# A nanobody against the strand and helices of a DUF4160 protein

The surface this nanobody covers has two adjoining parts: a strand near the start of the target's chain, and a helical face rich in aromatic side chains. The target is a DUF4160 domain-containing protein from Bifidobacterium, possibly one domain of it. All structures and effects here come from computation, not experiment.

Target sequence: MPEIWFEDVAGYEFYVTSNDGGHGVHFHIKRNNSYRLARFVLTADGDVVVDSTTLDAKTTRKIQLYIRRNWNGFVQAWRSFFGNCHFDK

Starting nanobody: QVKLEESGGGLVQAGRSLRLSCAASEHLSSLKYMGWFRQAPGKERESVAVIRMKNGDTSYADSVKGRFTISRDNAKKTLYLQMNSLKPEDTAVYYCAALRRGRFGFDSWGQGTQVTVSS

Here is the predicted structure of the unmutated complex.
């Protein structure tokens, strides 16, 4: 079960789970009750990597660019939830 | 910023219950999320329970599932955490937090209330 849901892009929502706190900054994608639709990893140099996706390429790219444009905000969201952060990439 | 004030913490024996309250300075429906977080000495802060204001969906840390319940009273502008079957491991400072619409991350925090669970 996801721990928080915030921000939506074209009906998709970002979430993290309580178990994510030991990992590098990343966000999962859900829509309604469909979880784990995609996973995006934020990099230390301000970029975003698609770790996995079940979404079409256009939608995946749209979400990726949205996270990249708001990279600082997503890192702040992670820090607010877990109290710390690091980057796996 | 939303002003948040926690209350209800204290010293309690293991196996007993406490209810935490968090009074907000504005109507809860103006917020996107609210949640309870906790931090024990020497440990990182962790999420305990989160509620989505739009529809009341909740999520819980695995360590508290079945024991803790987050709830709200919109008329009183108050968020609650019912903590049952308390364990010494639940000892921490508990924080109420809010995520405002259009913001990234929880950006409004209460002062915290101490919960100490003795065996």
């Amino acid at each position: 079960m996801p721990e928080i849901w915030f921000e939506d892009v074209a009906g998709y929502e970002f979430y993290v789970t309580s178990n994510d706190g030991g990992h590098g900054v990343h966000f999962h994608i859900k829509r309604n009750n469909s979880y784990r639709l995609a996973r995006f990893v934020l990099t230390a140099d301000g970029d975003v990597v698609v770790d996995s996706t079940t979404l079409d390429a256009k939608t995946t790219r749209k979400i990726q660019l949205y996270i990249r444009r708001n990279w600082n905000g997503f890192v702040q969201a992670w820090r607010s939830f877990f109290g710390n952060c690091h980057f796996d990439k | 910023q939303v002003k948040l004030e926690e209350s209800g913490g204290g010293l309690v024996q293991a196996g007993r219950s406490l209810r935490l309250s968090c009074a907000a300075s504005e109507h809860l429906s103006s917020l996107k999320y609210m949640g309870w977080f906790r931090q024990a000495p020497g440990k990182e802060r962790e999420s305990v329970a989160v509620i989505r204001m739009k529809n009341g969906d909740t999520s819980y840390a695995d360590s508290v599932k079945g024991r803790f319940t987050i709830s709200r009273d919109n008329a009183k502008k108050t968020l609650y955490l019912q903590m049952n079957s308390l364990k010494p491991e639940d000892t921490a400072v508990y924080y109420c937090a809010a995520l405002r619409r259009g913001r990234f991350g929880f950006d409004s925090w209460g002062q915290g209330t101490q919960v100490t669970v003795s065996s």

Residues are numbered sequentially along each chain, not by an antibody scheme. At the outset, the binder's CDR1 and CDR2 loops meet the target from Pro2 to Phe6, while CDR3 lies against the helical residues Asn70, Gly73, Phe74, Ser80 and Phe81. Every mutation is in the binder, and each variant is built on and compared with the current lead, initially the starting design.

## CDR1 and CDR2 along the strand

What happens if Y33F in CDR1 is combined with R52H and S59G in CDR2?

Result: The predicted effect is strongly negative, and the complex cannot be modelled reliably. The variant removes the side chains with which Tyr33 and Ser59 can hydrogen-bond to the target's backbone, along with Arg52's salt bridge to the target's Glu13. Any of these losses could matter.

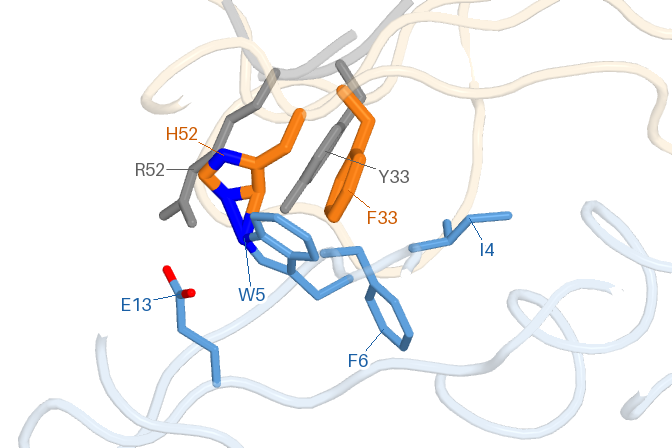
Y33F and R52H near the target's Trp5, Phe6 and Glu13, with old side chains gray, new ones orange and target residues blue. Here and below, any dashes link polar atoms that lie close in one sampled model; a bond that most other predictions lack is treated as absent in the text.

What about S59A alone, which removes just a hydroxyl?

Result: The predicted effect is negative, again with no dependable binding geometry. Ser59 hydrogen-bonds to the backbone of the target's Pro2 and Glu3. Alanine's methyl group cannot do this, which suggests the hydroxyl helps seat CDR2.

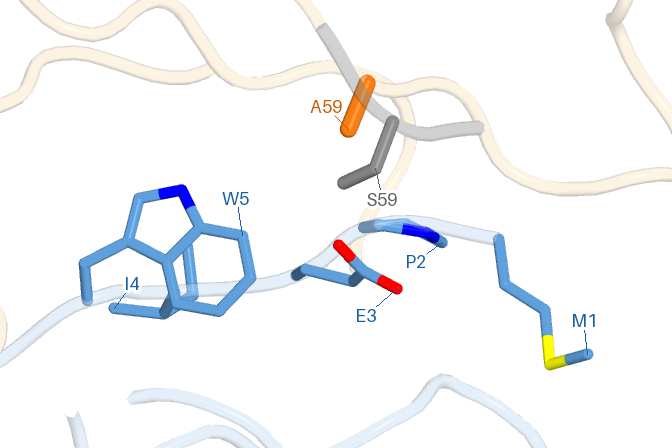
S59A beside the target's Pro2, Glu3 and Trp5.

How does the binder respond to Y33L, V50I and S59R together?

Result: This combination has a positive predicted effect. Leu33 gives up tyrosine's backbone hydrogen bonds but still rests on the target's Phe6, while Ile50 only grazes Pro2 and Ile4. Arg59 trades serine's hydrogen bonds for a salt bridge with Glu3. The binder's Lys32 also gains a hydrogen bond to Phe6's backbone, and its Phe104 now reaches that residue. No single mutation can take the credit, and all three enter the current lead.

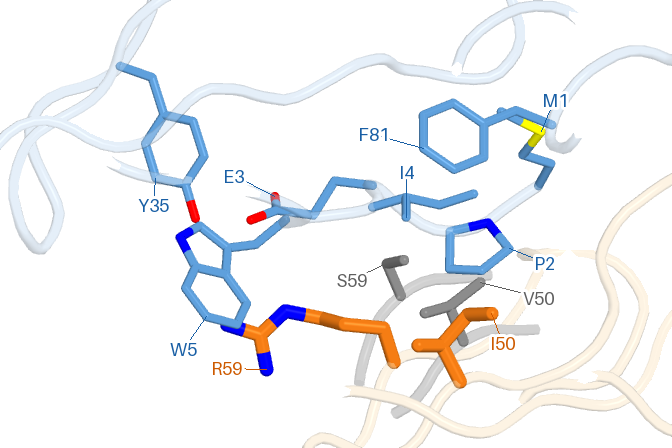
S59R and V50I beside the target's Pro2, Glu3, Ile4 and Trp5.

## Across the strand and the helices

Suppose L33E and R52I are joined by F106L in CDR3. What follows?

Result: A large negative effect is predicted, and the binder's placement becomes uncertain. Glutamate puts a charge where leucine met the target's Phe6, isoleucine cannot form Arg52's salt bridge with Glu13, and Leu106 removes the ring that lay against Phe81. Their shares in the outcome cannot be separated.

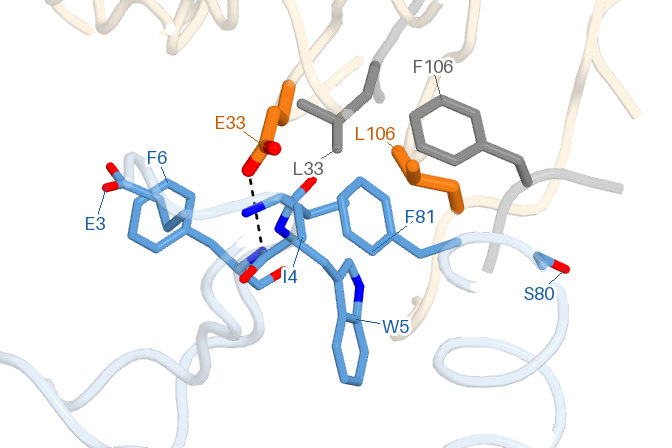
F106L and L33E with the target's Ile4, Phe6, Ser80 and Phe81.

How do three bulkier residues, R52W, F104W and G105L, fare?

Result: Their predicted effect is sharply negative, with no trustworthy model of the complex. The salt bridge to the target's Glu13 is again forfeited. Phe104 already sits among Phe6, Glu7, Tyr66, Asn70, Gly73 and Phe74, and Gly105 skims the helix at Ala77, so crowding is another possible cause.

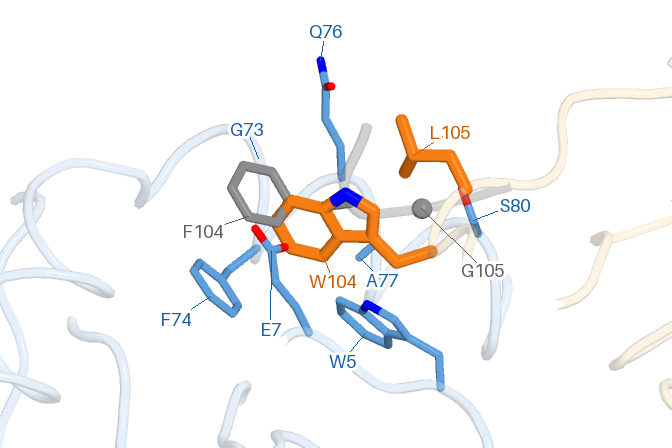
F104W and G105L near the target's Glu7, Gly73, Phe74 and Ala77.

## CDR3 and the aromatic face

What does F104M do on its own?

Result: The effect is predicted to be strongly negative, and no reliable arrangement emerges. Phe104 spans the target's strand and helix, between Phe6 and Phe74. Methionine is also hydrophobic, but its flexible chain probably cannot fill that space as a flat, rigid ring does.

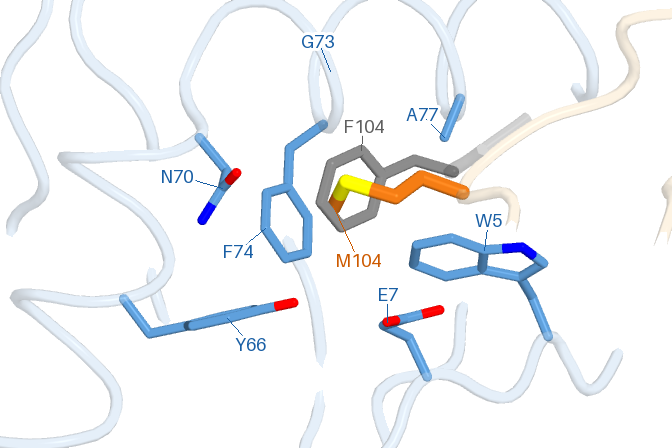
F104M among the target's Tyr66, Asn70, Gly73 and Phe74.

And L99I, which shifts a branch point in a CDR3 side chain?

Result: Here the predicted effect is strongly positive. Leu99 only brushes the target's Phe6, and Ile99 brushes both Phe6 and Phe81, too little change to explain the gain. Elsewhere, the binder's Ile50 settles against Pro2 and Trp5, Leu33 eases off Phe6, and Arg59 leaves Pro2 and nears the target's Lys30. The branched residue may work indirectly, by adjusting how the binder sits. L99I joins the current lead.

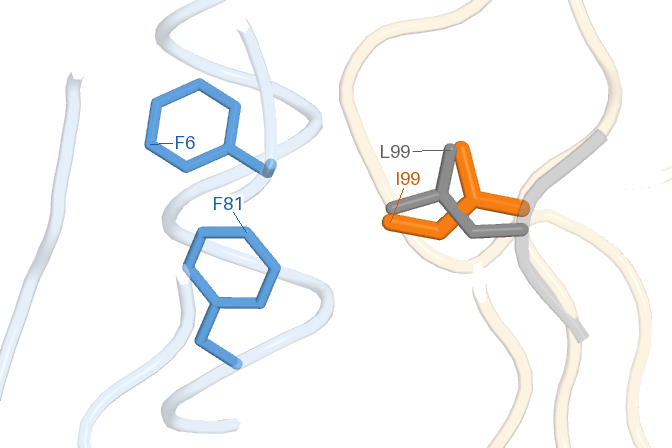
L99I near the target's Phe6 and Phe81.

What if F106L is now made alone?

Result: Its predicted effect is negative. Leu106 keeps the backbone hydrogen bond to the target's Ser80 and still meets Phe81, but lacks phenylalanine's contact with Ile4. The binder's Ile50 and Asp57 also lose their hold on Trp5. The aromatic ring seems to support a better overall fit.

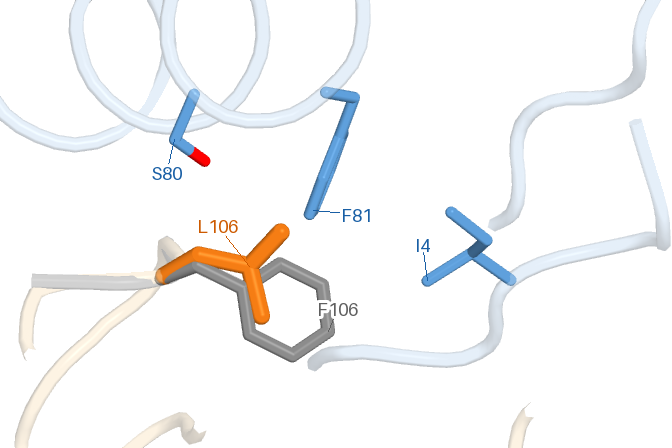
F106L beside the target's Ile4, Ser80 and Phe81.

How does adding a hydroxyl through F104Y change things?

Result: The change is negative in its predicted effect. Tyr104 touches the same target residues as Phe104 and adds hydrogen bonds to Tyr66 and Asn70, so the contacts alone do not explain the loss. Perhaps these bonds fail to repay the cost of taking the hydroxyl out of water.

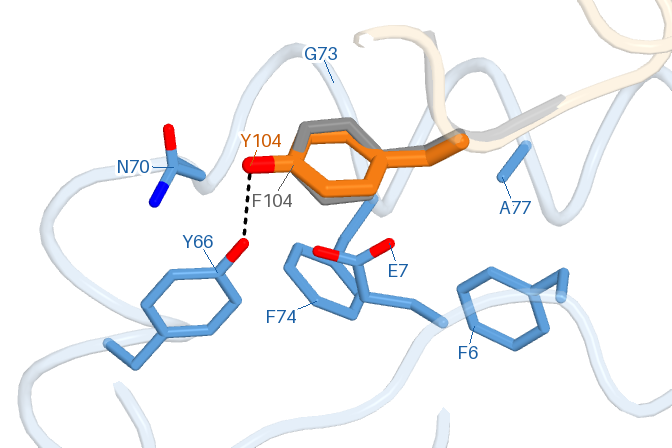
F104Y among the target's Phe6, Tyr66, Asn70 and Phe74.

What comes of introducing a charge with F106D?

Result: The predicted effect is heavily negative, and the binder finds no convincing position. Phe106 lies against the target's Ile4 and Phe81. A short, charged aspartate would cover little of that nonpolar surface and would probably be costly to bury.

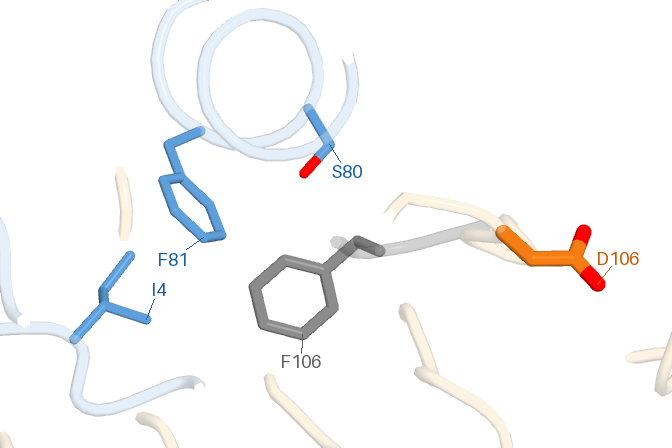
F106D laid onto the earlier design's pose, near the target's Ile4, Ser80 and Phe81.

## The CDR2 edge and the helix rim

What happens when R59S restores the original residue in CDR2?

Result: The reversal has a positive predicted effect. Arg59 forms a salt bridge with the target's Glu3 but sits near the like-charged Lys30. Ser59 hydrogen-bonds to Glu3's backbone and still touches Trp5. Relief from repulsion is an incomplete explanation, since the binder's Arg52 now approaches Lys30. Given alanine's earlier showing, a small hydrogen-bonding side chain appears to suit this spot. The current lead takes Ser59 back.

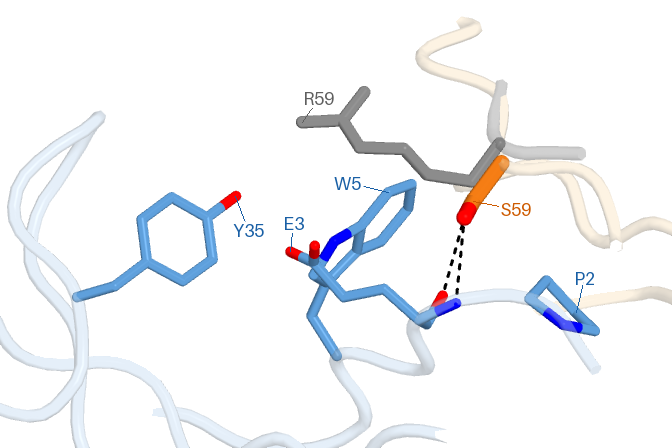
R59S beside the target's Pro2, Glu3 and Trp5.

What does a ring do in place of CDR3's glycine, as in G105F?

Result: A negative effect is predicted. Gly105 passes lightly over the target's Ala77, Ser80 and Phe81, whereas Phe105 leans on Gln76 and Ala77. Despite that added contact, the loop may need glycine's small size or backbone freedom between its two phenylalanines.

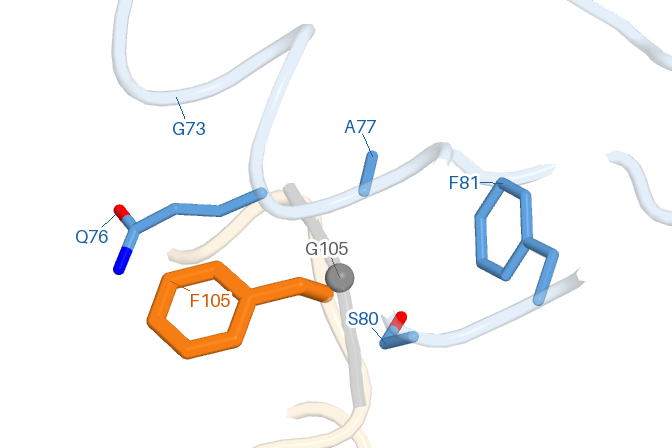
G105F near the target's Gln76, Ala77, Ser80 and Phe81.

## Around Trp5 and Phe81

How much does the methyl group removed by I50V matter?

Result: The predicted effect is essentially neutral. Ile50 touches the target's Pro2, Ile4 and Trp5. Val50 keeps only Pro2, while the binder's Ser59 gains contact with Glu3. Either branched hydrophobic residue seems acceptable, and the current lead keeps Ile50.

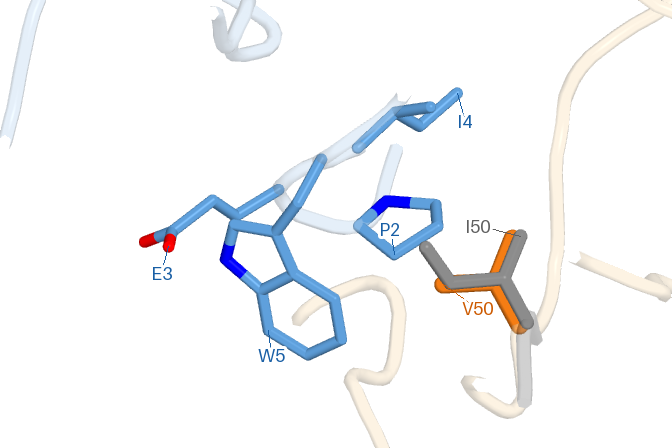
I50V beside the target's Pro2, Ile4 and Trp5.

What does R52H do without accompanying mutations?

Result: It has a strongly negative predicted effect. His52 still lies against the target's Trp5 and hydrogen-bonds to its backbone, but the salt bridge to Glu13 is gone. The binder's Ile50 and Ser59 also slip off Trp5. Arginine's reach and charge appear to be worth its closeness to the target's Lys30.

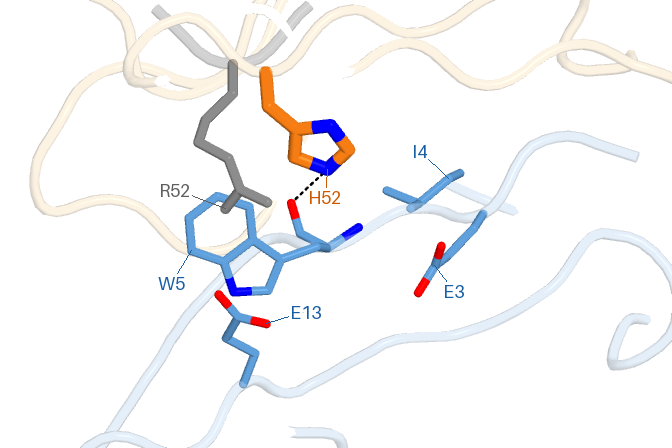
R52H near the target's Trp5 and Glu13.

How does F106I compare with the aromatic original?

Result: The predicted effect comes out negative. Ile106 retains the backbone hydrogen bond to the target's Ser80 and touches Ser80 and Phe81, while the binder's Ile99 draws closer to Phe81. No contact is obviously missing, but leucine's similar outcome suggests that Phe81 prefers an aromatic partner.

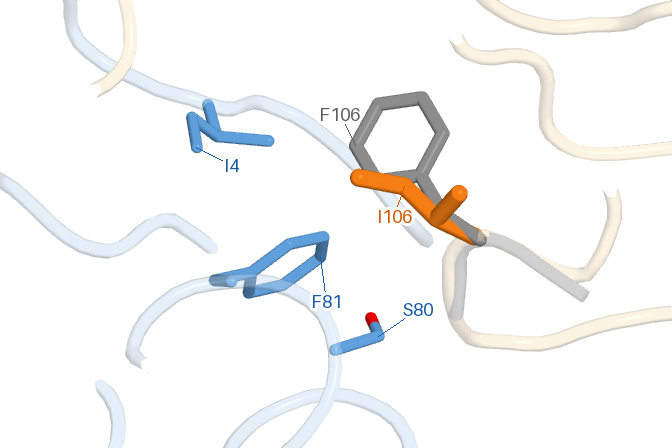
F106I beside the target's Ile4, Ser80 and Phe81.

## CDR1 and its neighbors on the strand

What follows from swapping isomers in CDR1 with L33I?

Result: For this swap the predicted effect is negative. Leu33 makes only glancing contact with the target's Ile4 and Trp5, while Ile33 presses against Phe6. The contacts give no clear reason for the loss, though branching nearer the backbone may fit less well here.

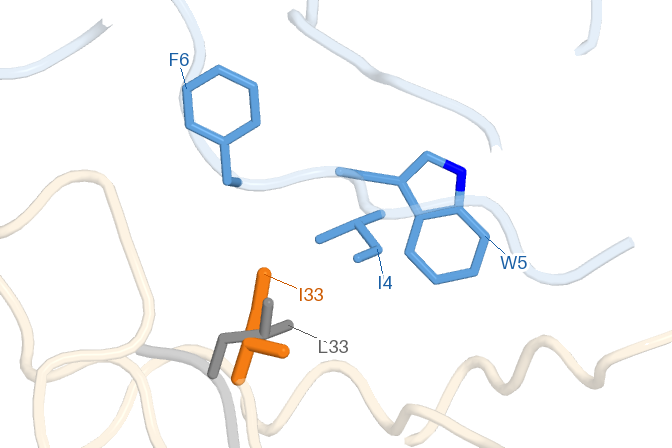
L33I near the target's Ile4, Trp5 and Phe6.

What about making CDR2 more hydrophobic with T58I?

Result: The prediction shows a negative effect. Threonine and isoleucine both just skim the target's Trp5, so the interface offers no explanation. The hydroxyl may serve the binder's own structure or its contact with water.

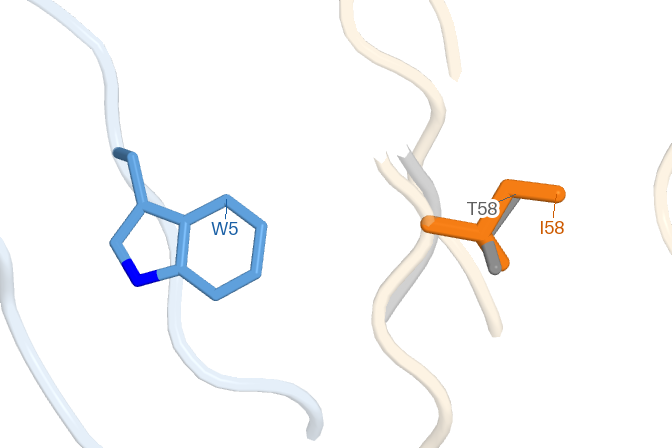
T58I near the target's Trp5.

How does K32R, which keeps the positive charge in CDR1, behave?

Result: The predicted effect is negative, and large. Lys32 hydrogen-bonds to the backbone of the target's Phe6 and forms a salt bridge with Glu7. Arg32 bonds to Trp5's backbone instead and rests on Phe6, without that salt bridge. The binder's Ile50 and Asp57 lose Trp5, and Phe104 loses Tyr66. The broader guanidinium group apparently cannot copy lysine's geometry.

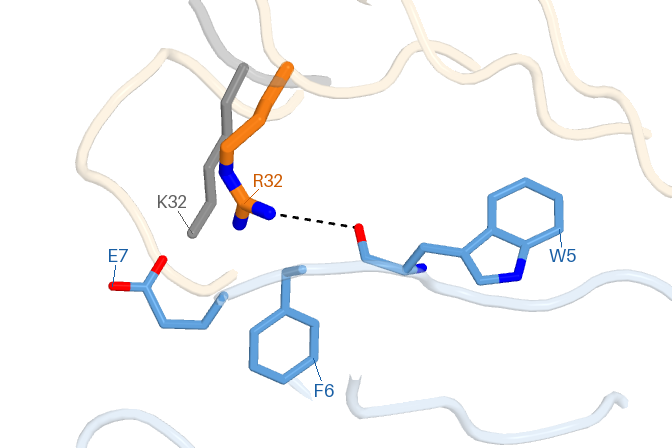
K32R beside the target's Trp5, Phe6 and Glu7.

What if K32Y, S59F and G105M enlarge residues in all three loops?

Result: Together they have a strongly negative predicted effect, leaving the binding geometry unresolved. The variant gives up Lys32's charge beside the target's Glu7, Ser59's hydroxyl beside Glu3 and Gly105's compactness beside the helix. Each position has suffered from a single substitution, but these particular replacements cannot be judged separately.

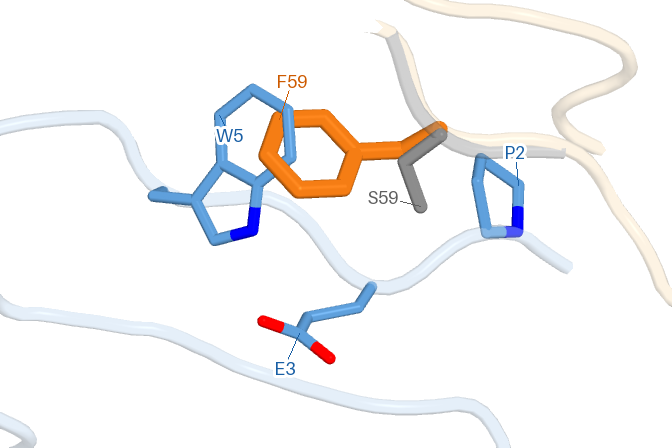
S59F laid onto the earlier design's pose, near the target's Pro2, Glu3 and Trp5.

## What this target asks of a binder

The best design overall carries Y33L, V50I and L99I, with serine restored at position 59. Its interface is modelled with confidence, and its predicted improvement over the start is large.

Final nanobody: QVKLEESGGGLVQAGRSLRLSCAASEHLSSLKLMGWFRQAPGKERESVAIIRMKNGDTSYADSVKGRFTISRDNAKKTLYLQMNSLKPEDTAVYYCAAIRRGRFGFDSWGQGTQVTVSS

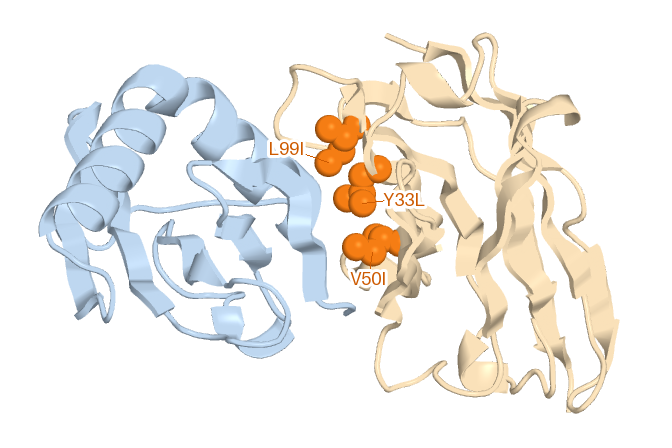
The whole final complex, with the target pale blue, the binder pale orange and side chains that differ from the start as orange spheres.

Along the strand, the predictions favor precisely placed polar groups. The binder's Lys32 pairs with the target's Glu7 and Phe6's backbone, Arg52 reaches Glu13 while touching Trp5, and Ser59 bonds to Glu3's backbone. Beside them, leucine is preferred to isoleucine at binder position 33, and threonine to isoleucine at 58. Position 50 accepts isoleucine or valine.

On the helical face, the predictions favor phenylalanine at binder position 104, between the target's Phe6 and Phe74, and at 106, against Phe81. Glycine is favored between them, and isoleucine at 99 despite its light contact.

The predictions argue against replacing either ring with an aliphatic chain, adding a hydroxyl at 104 or a negative charge at 106, putting bulk at 105, or exchanging Lys32 and Arg52 for near relatives. On this surface, an extra contact or hydrogen bond is often not enough to improve predicted binding.